Student: The target is a bacterial haloalkane dehalogenase: MDVLRTPYERFTDLPGFPFDPHYVEVGGLRMHYLDEGPAGGDVVLLLHGEPSWSYLYRTMIPVLVDAGLRAVAIDLVGFGRSDKPADRADYTYQAHVDWTWGAVAALGLADITLVCQD

The starting nanobody, numbered sequentially along its chain, is: EVQLVESGGGLVQAGGFLRLSCELRGSTFSNDLSAWFRQAPGKEREFVAGMFKLTFYREFVKGRFTISRDNAKSTVYLQMSSLKPEDTAIYFCARFPAGSLNLRNDDSGYWGRGTQVTVSS

Backbone model:
């Protein structure tokens, strides 16, 4: 699998995006996520749609954190700060399910409230 | 009776390598999730690596550890390289029902007794 990685300097100085980056490896690919708020807080998992990335949630995350919730936002493979397989054939619905499931499992998230962008 | 038996731990110098093994006894393997956790003294148990359809790893092992399995031997491995003193811990293997998202300490999984890994500086 041929994989592209966007240089980090493309992500510096983004307006309204003060959040620290975090990473997990799934299937040999690096996936980026945000993890803001109290560690013991109830988890809200934020999943972006195409063509966005976790930046979409930049104004929602502080609201959730102010409410005492833990906001976790994952960049899907191929988007944002996550690794980008070069071949379109690698991007199947099932592949996205398996990648995202692996990230959630690796983070040990339980009792998740899911927020999706249609 | 279902048992998970870890082996391969020991004392190693920093920069060294170890291979941990986890043998399943008393049952046949299915499409369950296999995982390795570790617990350092005075710390909570933490996830290290897992394997179901894909492998997945915490960032702190960043290309140093590899999970694999041998179905013929009913054995899961953790190959550890570039070991650091901070990798010193008891390493546990665990198995969870297929499709589980919860890799925390719940009653749905089987756990081994653990094997000590000590990395000297």
């Amino acid at each position: 699998m041929d994989v592209l990685r966007t240089p980090y300097e493309r992500f510096t100085d983004l307006p309204g995006f003060p959040f620290d980056p975090h990473y997990v490896e799934v299937g040999g690919l690096r996936m980026h996520y945000l993890d803001e708020g109290p560690a013991g807080g109830d988890v809200v998992l934020l999943l972006h749609g195409e063509p966005s990335w976790s930046y979409l949630y930049r104004t929602m995350i502080p609201v959730l954190v102010d409410a005492g919730l833990r906001a976790v936002a994952i960049d899907l493979v191929g988007f944002g700060r996550s690794d980008k397989p070069a071949d379109r054939a690698d991007y199947t619905y099932q592949a996205h399910v398996d990648w995202t499931w692996g990230a959630v499992a690796a983070l040990g998230l339980a009792d998740i409230t899911l927020v999706c962008q249609d | 009776e279902v048992q998970l038996v870890e082996s391969g731990g020991g004392l190693v110098q920093a920069g060294g390598f170890l291979r941990l093994s986890c043998e399943l006894r008393g049952s046949t393997f299915s499409n369950d999730l296999s995982a390795w956790f570790r617990q350092a003294p005075g710390k909570e148990r933490e996830f290290v690596a897992g394997m179901f359809k894909l492998t997945f790893y915490r960032e702190f092992v960043k290309g140093r550890f590899t999970i694999s399995r041998d179905n013929a031997k009913s054995t899961v491995y953790l190959q550890m390289s570039s070991l650091k003193p901070e990798d010193t811990a008891i390493y546990f293997c665990a198995r969870f029902p297929a499709g589980s998202l919860n890799l925390r300490n719940d009653d749905s999984g089987y756990w081994g007794r653990g094997t000590q890994v000590t990395v000297s500086s």

Tutor: Every structure and binding outcome here is a computer prediction, not a measurement.

Student: In the binder's CDR3, Gly99 grazes target Trp101, while Arg104 hydrogen-bonds to the backbone of target Gly108 and lies near target Arg70. Does G99L+R104D make the association less stable?

Tutor: Yes, it is predicted to be less stable, and no reliable pose emerges. Aspartate should remove the repulsion with Arg70, but either change could bring a cost of its own.

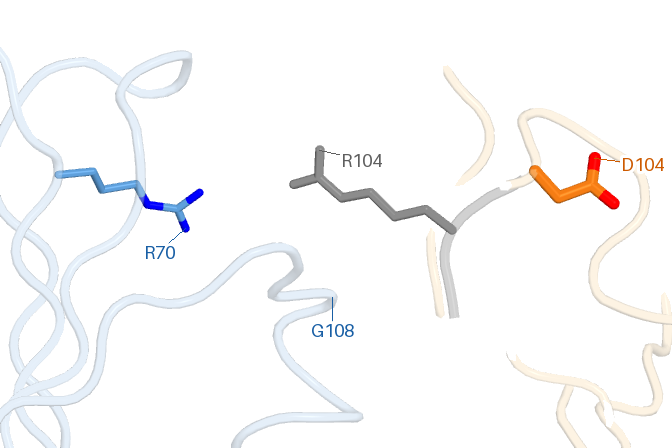
R104D is overlaid near target Arg70 and Gly108, with the old side chain gray, the new one orange and target residues blue. Each close-up shows one of several predicted models, with close polar atoms joined by dashes; the text counts only contacts that most of the models share.

Student: Binder Leu54, in CDR2, rests against target Gly27, Asp98 and Trp99, and binder Ser100 brushes target Trp101. Does L54F+S100G strengthen or weaken the complex?

Tutor: It weakens the modelled complex, leaving the pose uncertain. Phenylalanine may crowd its site, or glycine may loosen CDR3.

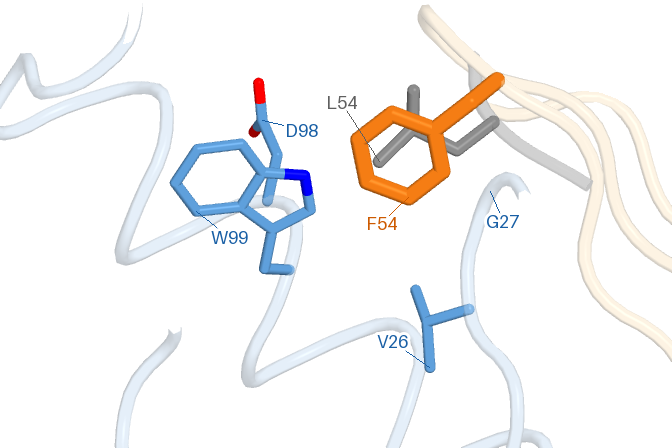
L54F is shown with target Val26, Gly27, Asp98 and Trp99.

Student: Back at binder Arg104, beside target Arg70 and Gly108, does R104A help or hurt?

Tutor: It helps predicted binding and becomes the running best. Alanine makes no lasting target contact, so in this setting, relief from charge repulsion may outweigh the lost hydrogen bond.

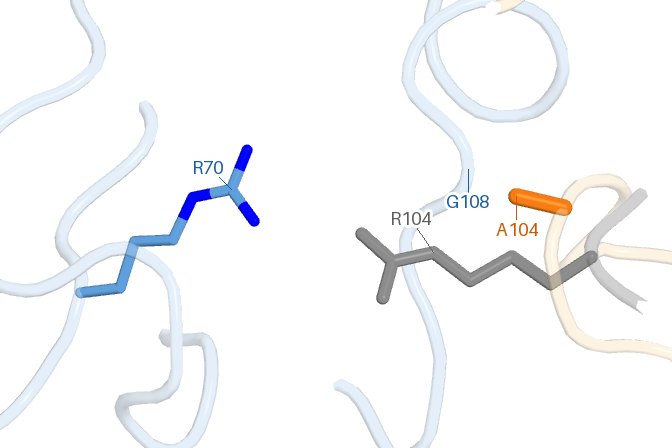
R104A is shown with target Arg70 and Gly108.

Student: Binder Phe56, in CDR2, lies against target Val26, Trp101, Gly102, Ala105 and Ala106. Binder Leu101 skims target Trp101, Val104, Gly108 and Leu109. Explain whether F56P+L101A gains or loses affinity.

Tutor: It loses much of its predicted affinity and has no dependable pose. Both changes remove hydrophobic surface, and proline also constrains the backbone.

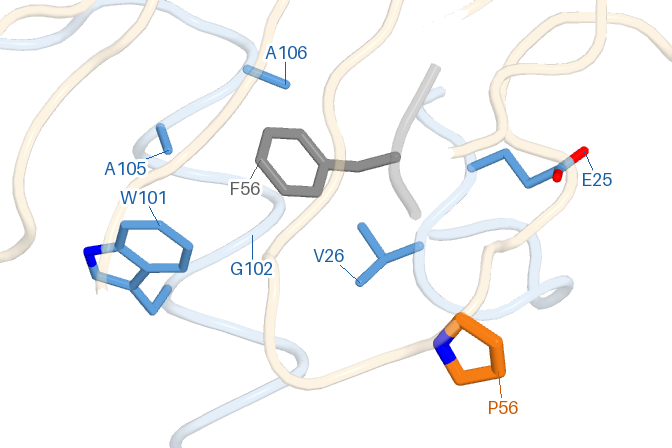
F56P is overlaid among target residues including Val26, Trp101 and Ala105.

Student: Binder Lys53 forms a salt bridge with target Asp98. Does K53Q destabilize the association?

Tutor: Yes, the predicted loss is large, with no trustworthy pose. Glutamine is polar but neutral, which suggests that the positive charge matters here.

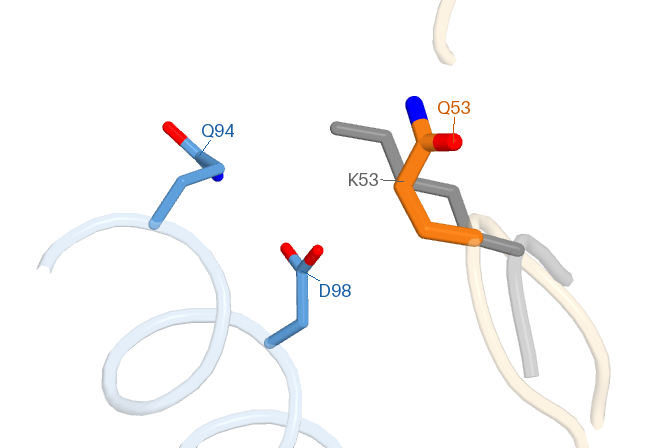
K53Q is shown with target Gln94 and Asp98.

Student: Binder Phe56 covers that patch between target Val26 and the helix carrying Trp101. Does F56I strengthen or weaken the complex?

Tutor: It greatly weakens the modelled complex, and the pose is unresolved. Hydrophobicity alone seems insufficient: branched isoleucine, like proline, probably cannot cover the patch as a flat ring does.

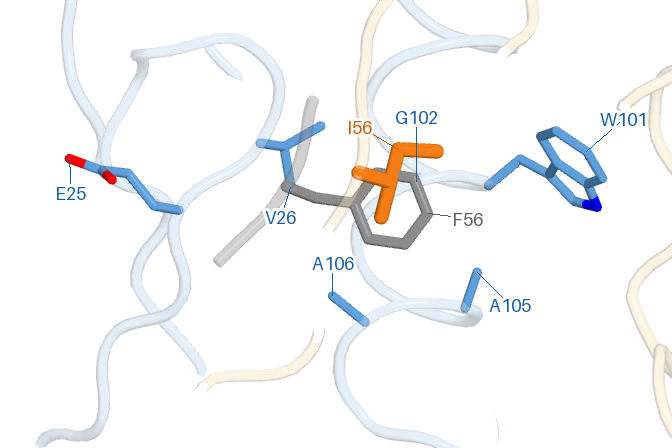
F56I is shown among target residues including Val26, Trp101 and Ala106.

Student: Binder Ser100 now has a backbone-mediated hydrogen bond with target Trp101, and binder Leu103 sits against target Ala105. Does S100R+L103I help or hurt?

Tutor: It hurts badly in the prediction, with no convincing pose. Arginine's bulk or isoleucine's branching near the backbone could disturb CDR3, but their effects can't be separated.

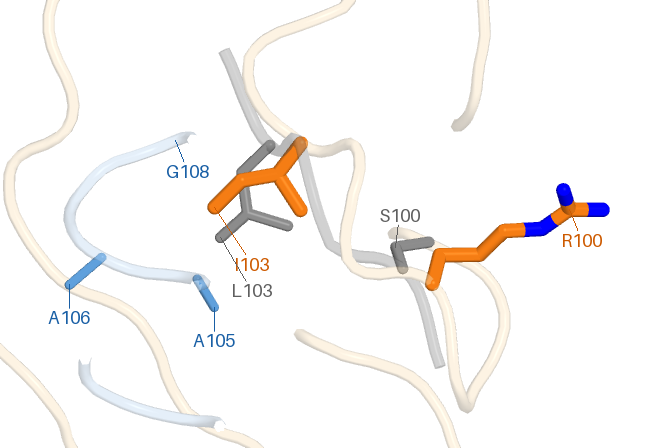
S100R+L103I is shown with target Ala105, Ala106 and Gly108.

Student: Binder Arg58 lightly touches target Tyr33 and Ala106, and binder Leu101 makes only glancing contacts around target Trp101. Does R58M+L101Y gain or lose affinity against the running best?

Tutor: It gains predicted affinity, and both changes carry forward. Tyrosine packs against target Trp101, while methionine grazes target Val24, Tyr33 and Ala106. Added aromatic contact is a plausible reason, though shedding arginine's charge may contribute.

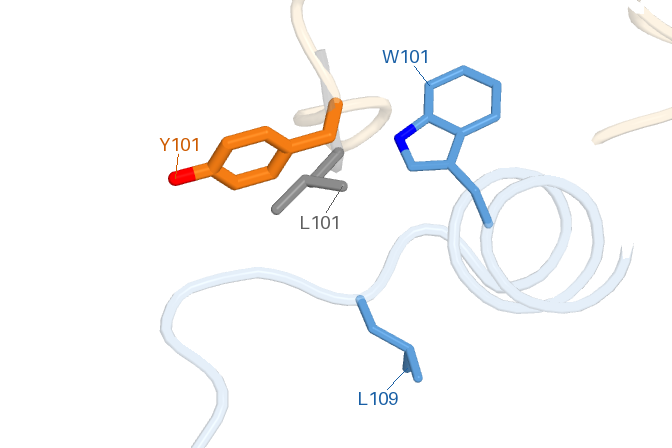
L101Y is shown with target Trp101 and Leu109.

Student: Binder Phe52 and Tyr101 both press on target Trp101. Does F52Y+Y101R make the association less stable?

Tutor: Yes, computed stability falls. Tyr52 keeps its contact, but Arg101 leaves the tryptophan and only brushes target Leu109 and Ala110. That lost packing is the likelier cause, though neither change is isolated.

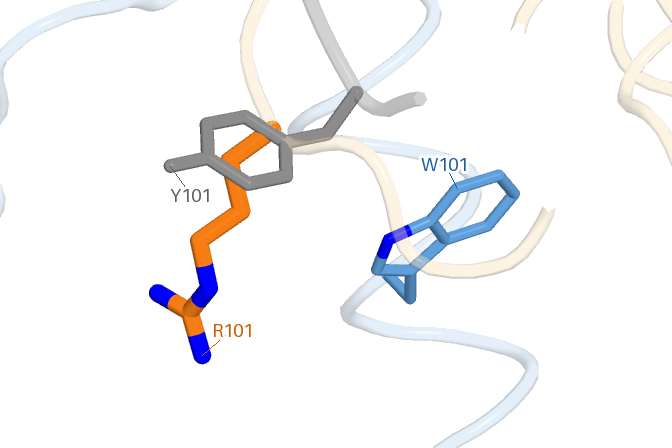
Y101R is shown with target Trp101.

Student: Binder Tyr57 lies against target Glu25, and their backbones share a hydrogen bond. Does Y57P strengthen or weaken the complex?

Tutor: It is predicted to weaken it sharply, with no clear pose. Proline lacks a backbone NH and fits strand pairing poorly, and the tyrosine's packing goes too.

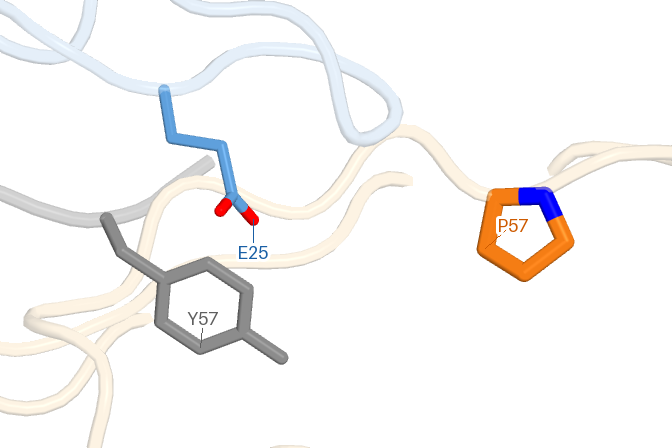
Y57P is overlaid beside target Glu25.

Student: At that same contact with target Glu25, does Y57W help or hurt?

Tutor: It hurts predicted binding severely, again without a credible pose. Tryptophan retains the backbone NH, so tyrosine's size or hydroxyl may matter too. The contacts don't settle which.

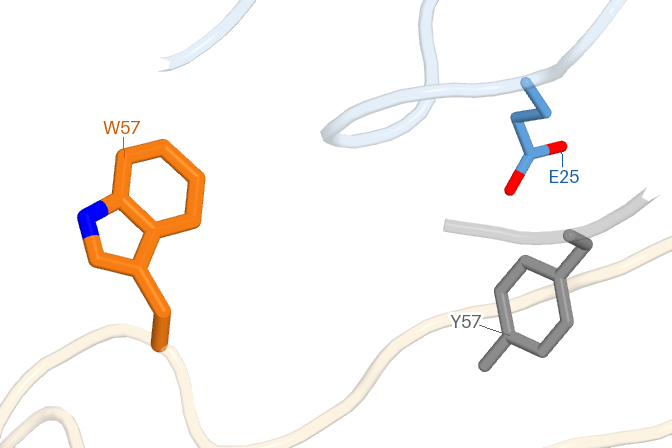
Y57W is overlaid beside target Glu25.

Student: Binder Phe52 leans on target Trp101. Explain whether F52R gains or loses affinity.

Tutor: Neither; predicted affinity is about the same, so phenylalanine stays. Arginine also packs on the tryptophan, perhaps because its long chain and flat, charged tip can lie against a ring.

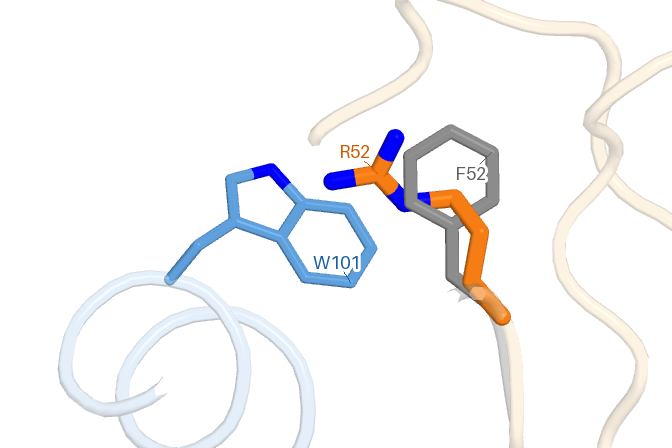
F52R is shown with target Trp101.

Student: Binder Ala104 has no persistent target contact. Does A104R destabilize the association?

Tutor: No, the modelled association becomes more stable, making this the running best. The restored arginine forms a salt bridge with target Asp42, and binder Tyr101 gains packing on target Ala105. Since removing this arginine helped earlier, its value probably depends on its surroundings, which now include binder Met58 and Tyr101.

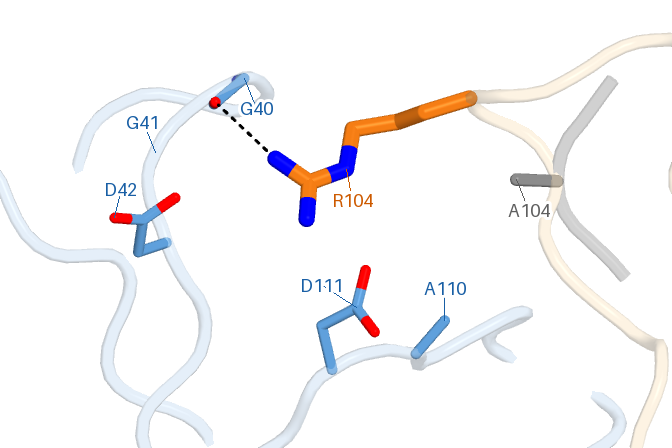
A104R is overlaid near target residues including Asp42, Ala110 and Asp111.

Student: Binder Leu33, in CDR1, also contacts target Trp101. Does L33R strengthen or weaken the complex?

Tutor: It weakens it greatly in the prediction, and the pose becomes unreliable. Unlike position 52, this spot may be too enclosed for a long, charged side chain.

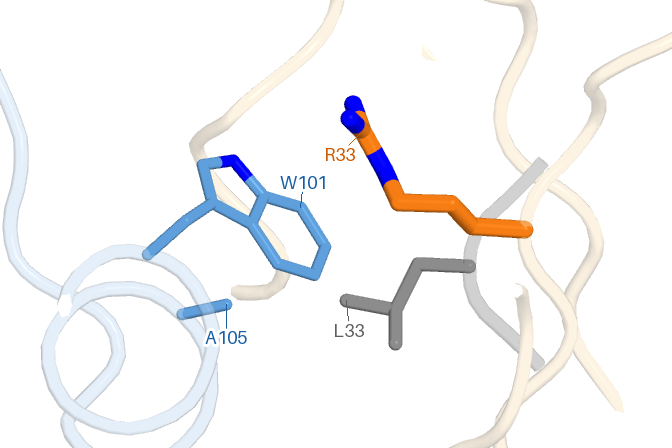
L33R is shown with target Trp101 and Ala105.

Student: Binder Tyr101 now packs on target Ala105 and Gly108 and hydrogen-bonds to the Ala105 backbone. Binder Asn102 rests on target Ala110. Does Y101I+N102G help or hurt?

Tutor: It hurts predicted binding a great deal. Both new residues merely graze the target. Binder Leu103 trades packing on target Gly108 for a backbone hydrogen bond with Ala105, and binder Arg104 meets target Ala110. CDR3 seems to settle into a poorer fit.

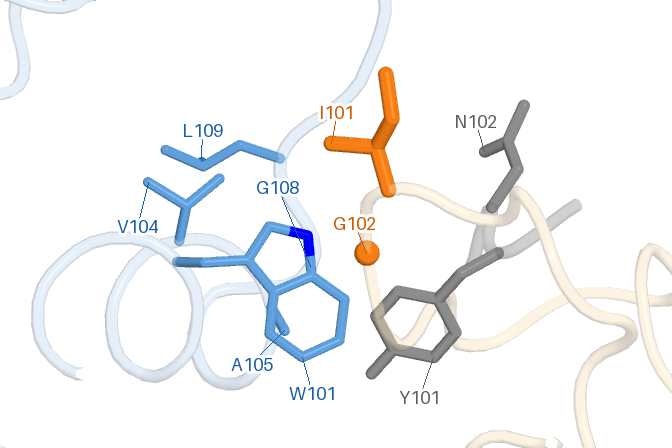
Y101I+N102G is overlaid near target Trp101, Val104, Ala105, Gly108 and Leu109.

Student: Take only binder Asn102, against target Ala110. Does N102G gain or lose affinity?

Tutor: It loses heavily in the prediction, so this change alone suffices for a large drop. Glycine just brushes target Ala105, binder Tyr101 loses its packing there, and binder Leu103 makes the same trade as before. Asparagine probably helps hold the loop's shape.

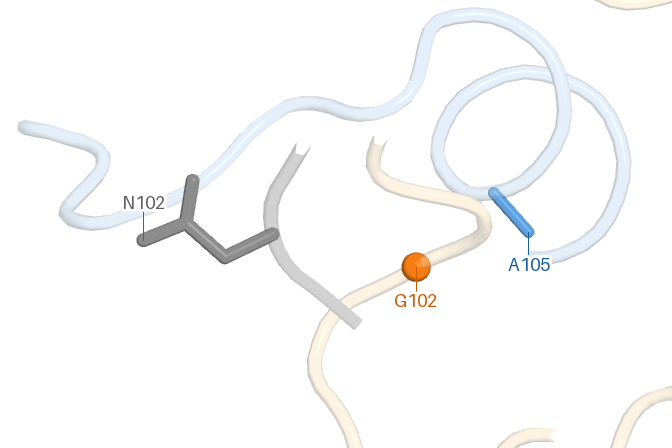
N102G is shown with target Ala105.

Student: Binder Leu33 and Phe52 both lie against target Trp101. Does L33V+F52W make the association less stable?

Tutor: No, it is predicted to be more stable, and both changes are kept. Both residues still pack on Trp101, which gains a hydrogen bond from the backbone of binder Gly99. Binder Tyr101 adds packing on target Val104, while binder Leu103 loses it on Gly108. The smaller valine may make room for the larger ring, but neither earns the credit alone.

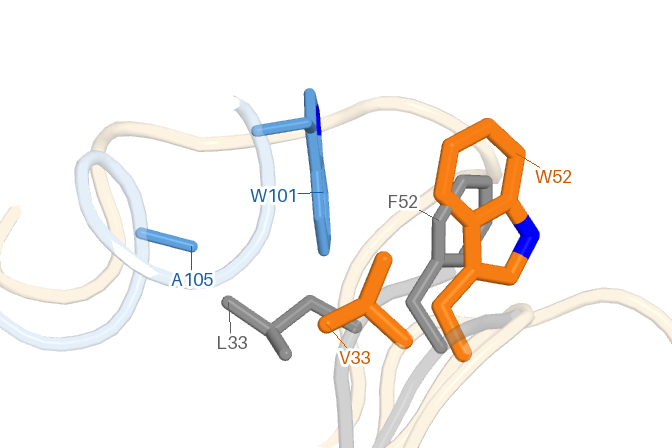
L33V+F52W is shown with target Trp101 and Ala105.

Student: Which design is best overall?

Tutor: That one, carrying L33V+F52W+R58M+L101Y. It has a confidently modelled interface and is predicted to bind far better than the start: EVQLVESGGGLVQAGGFLRLSCELRGSTFSNDVSAWFRQAPGKEREFVAGMWKLTFYMEFVKGRFTISRDNAKSTVYLQMSSLKPEDTAIYFCARFPAGSYNLRNDDSGYWGRGTQVTVSS

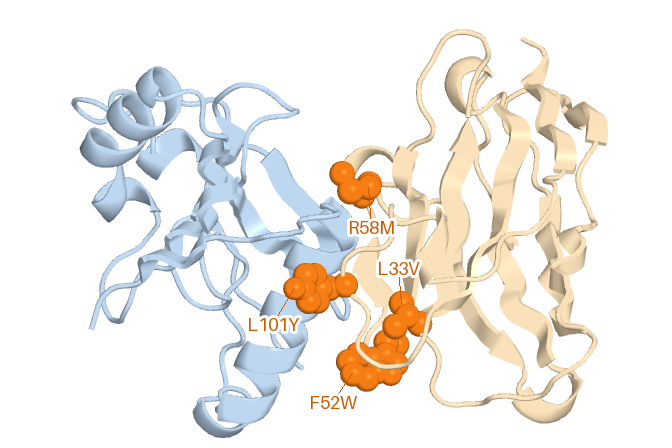
The final complex has the target pale blue and the binder pale orange, with side chains that differ from the start as orange spheres.

Student: What does this target want from a binder?

Tutor: The predictions favor surrounding target Trp101 with a compact hydrophobic residue at binder position 33 and rings at 52, 56 and 101, although 52 also tolerates arginine. In CDR2, they favor Lys53 opposite target Asp98, Leu54 beside it, and Tyr57, with the backbones of 55 and 57 bonded to target Gly27 and Glu25. In CDR3, they favor keeping Asn102 against target Ala110 and Leu103 against Ala105. Position 104 depends on context, and its arginine ends up near target Arg70 again.

They disfavor arginine at 33, a neutral replacement for Lys53, losing the ring at 56, proline or tryptophan at 57, and glycine at 102.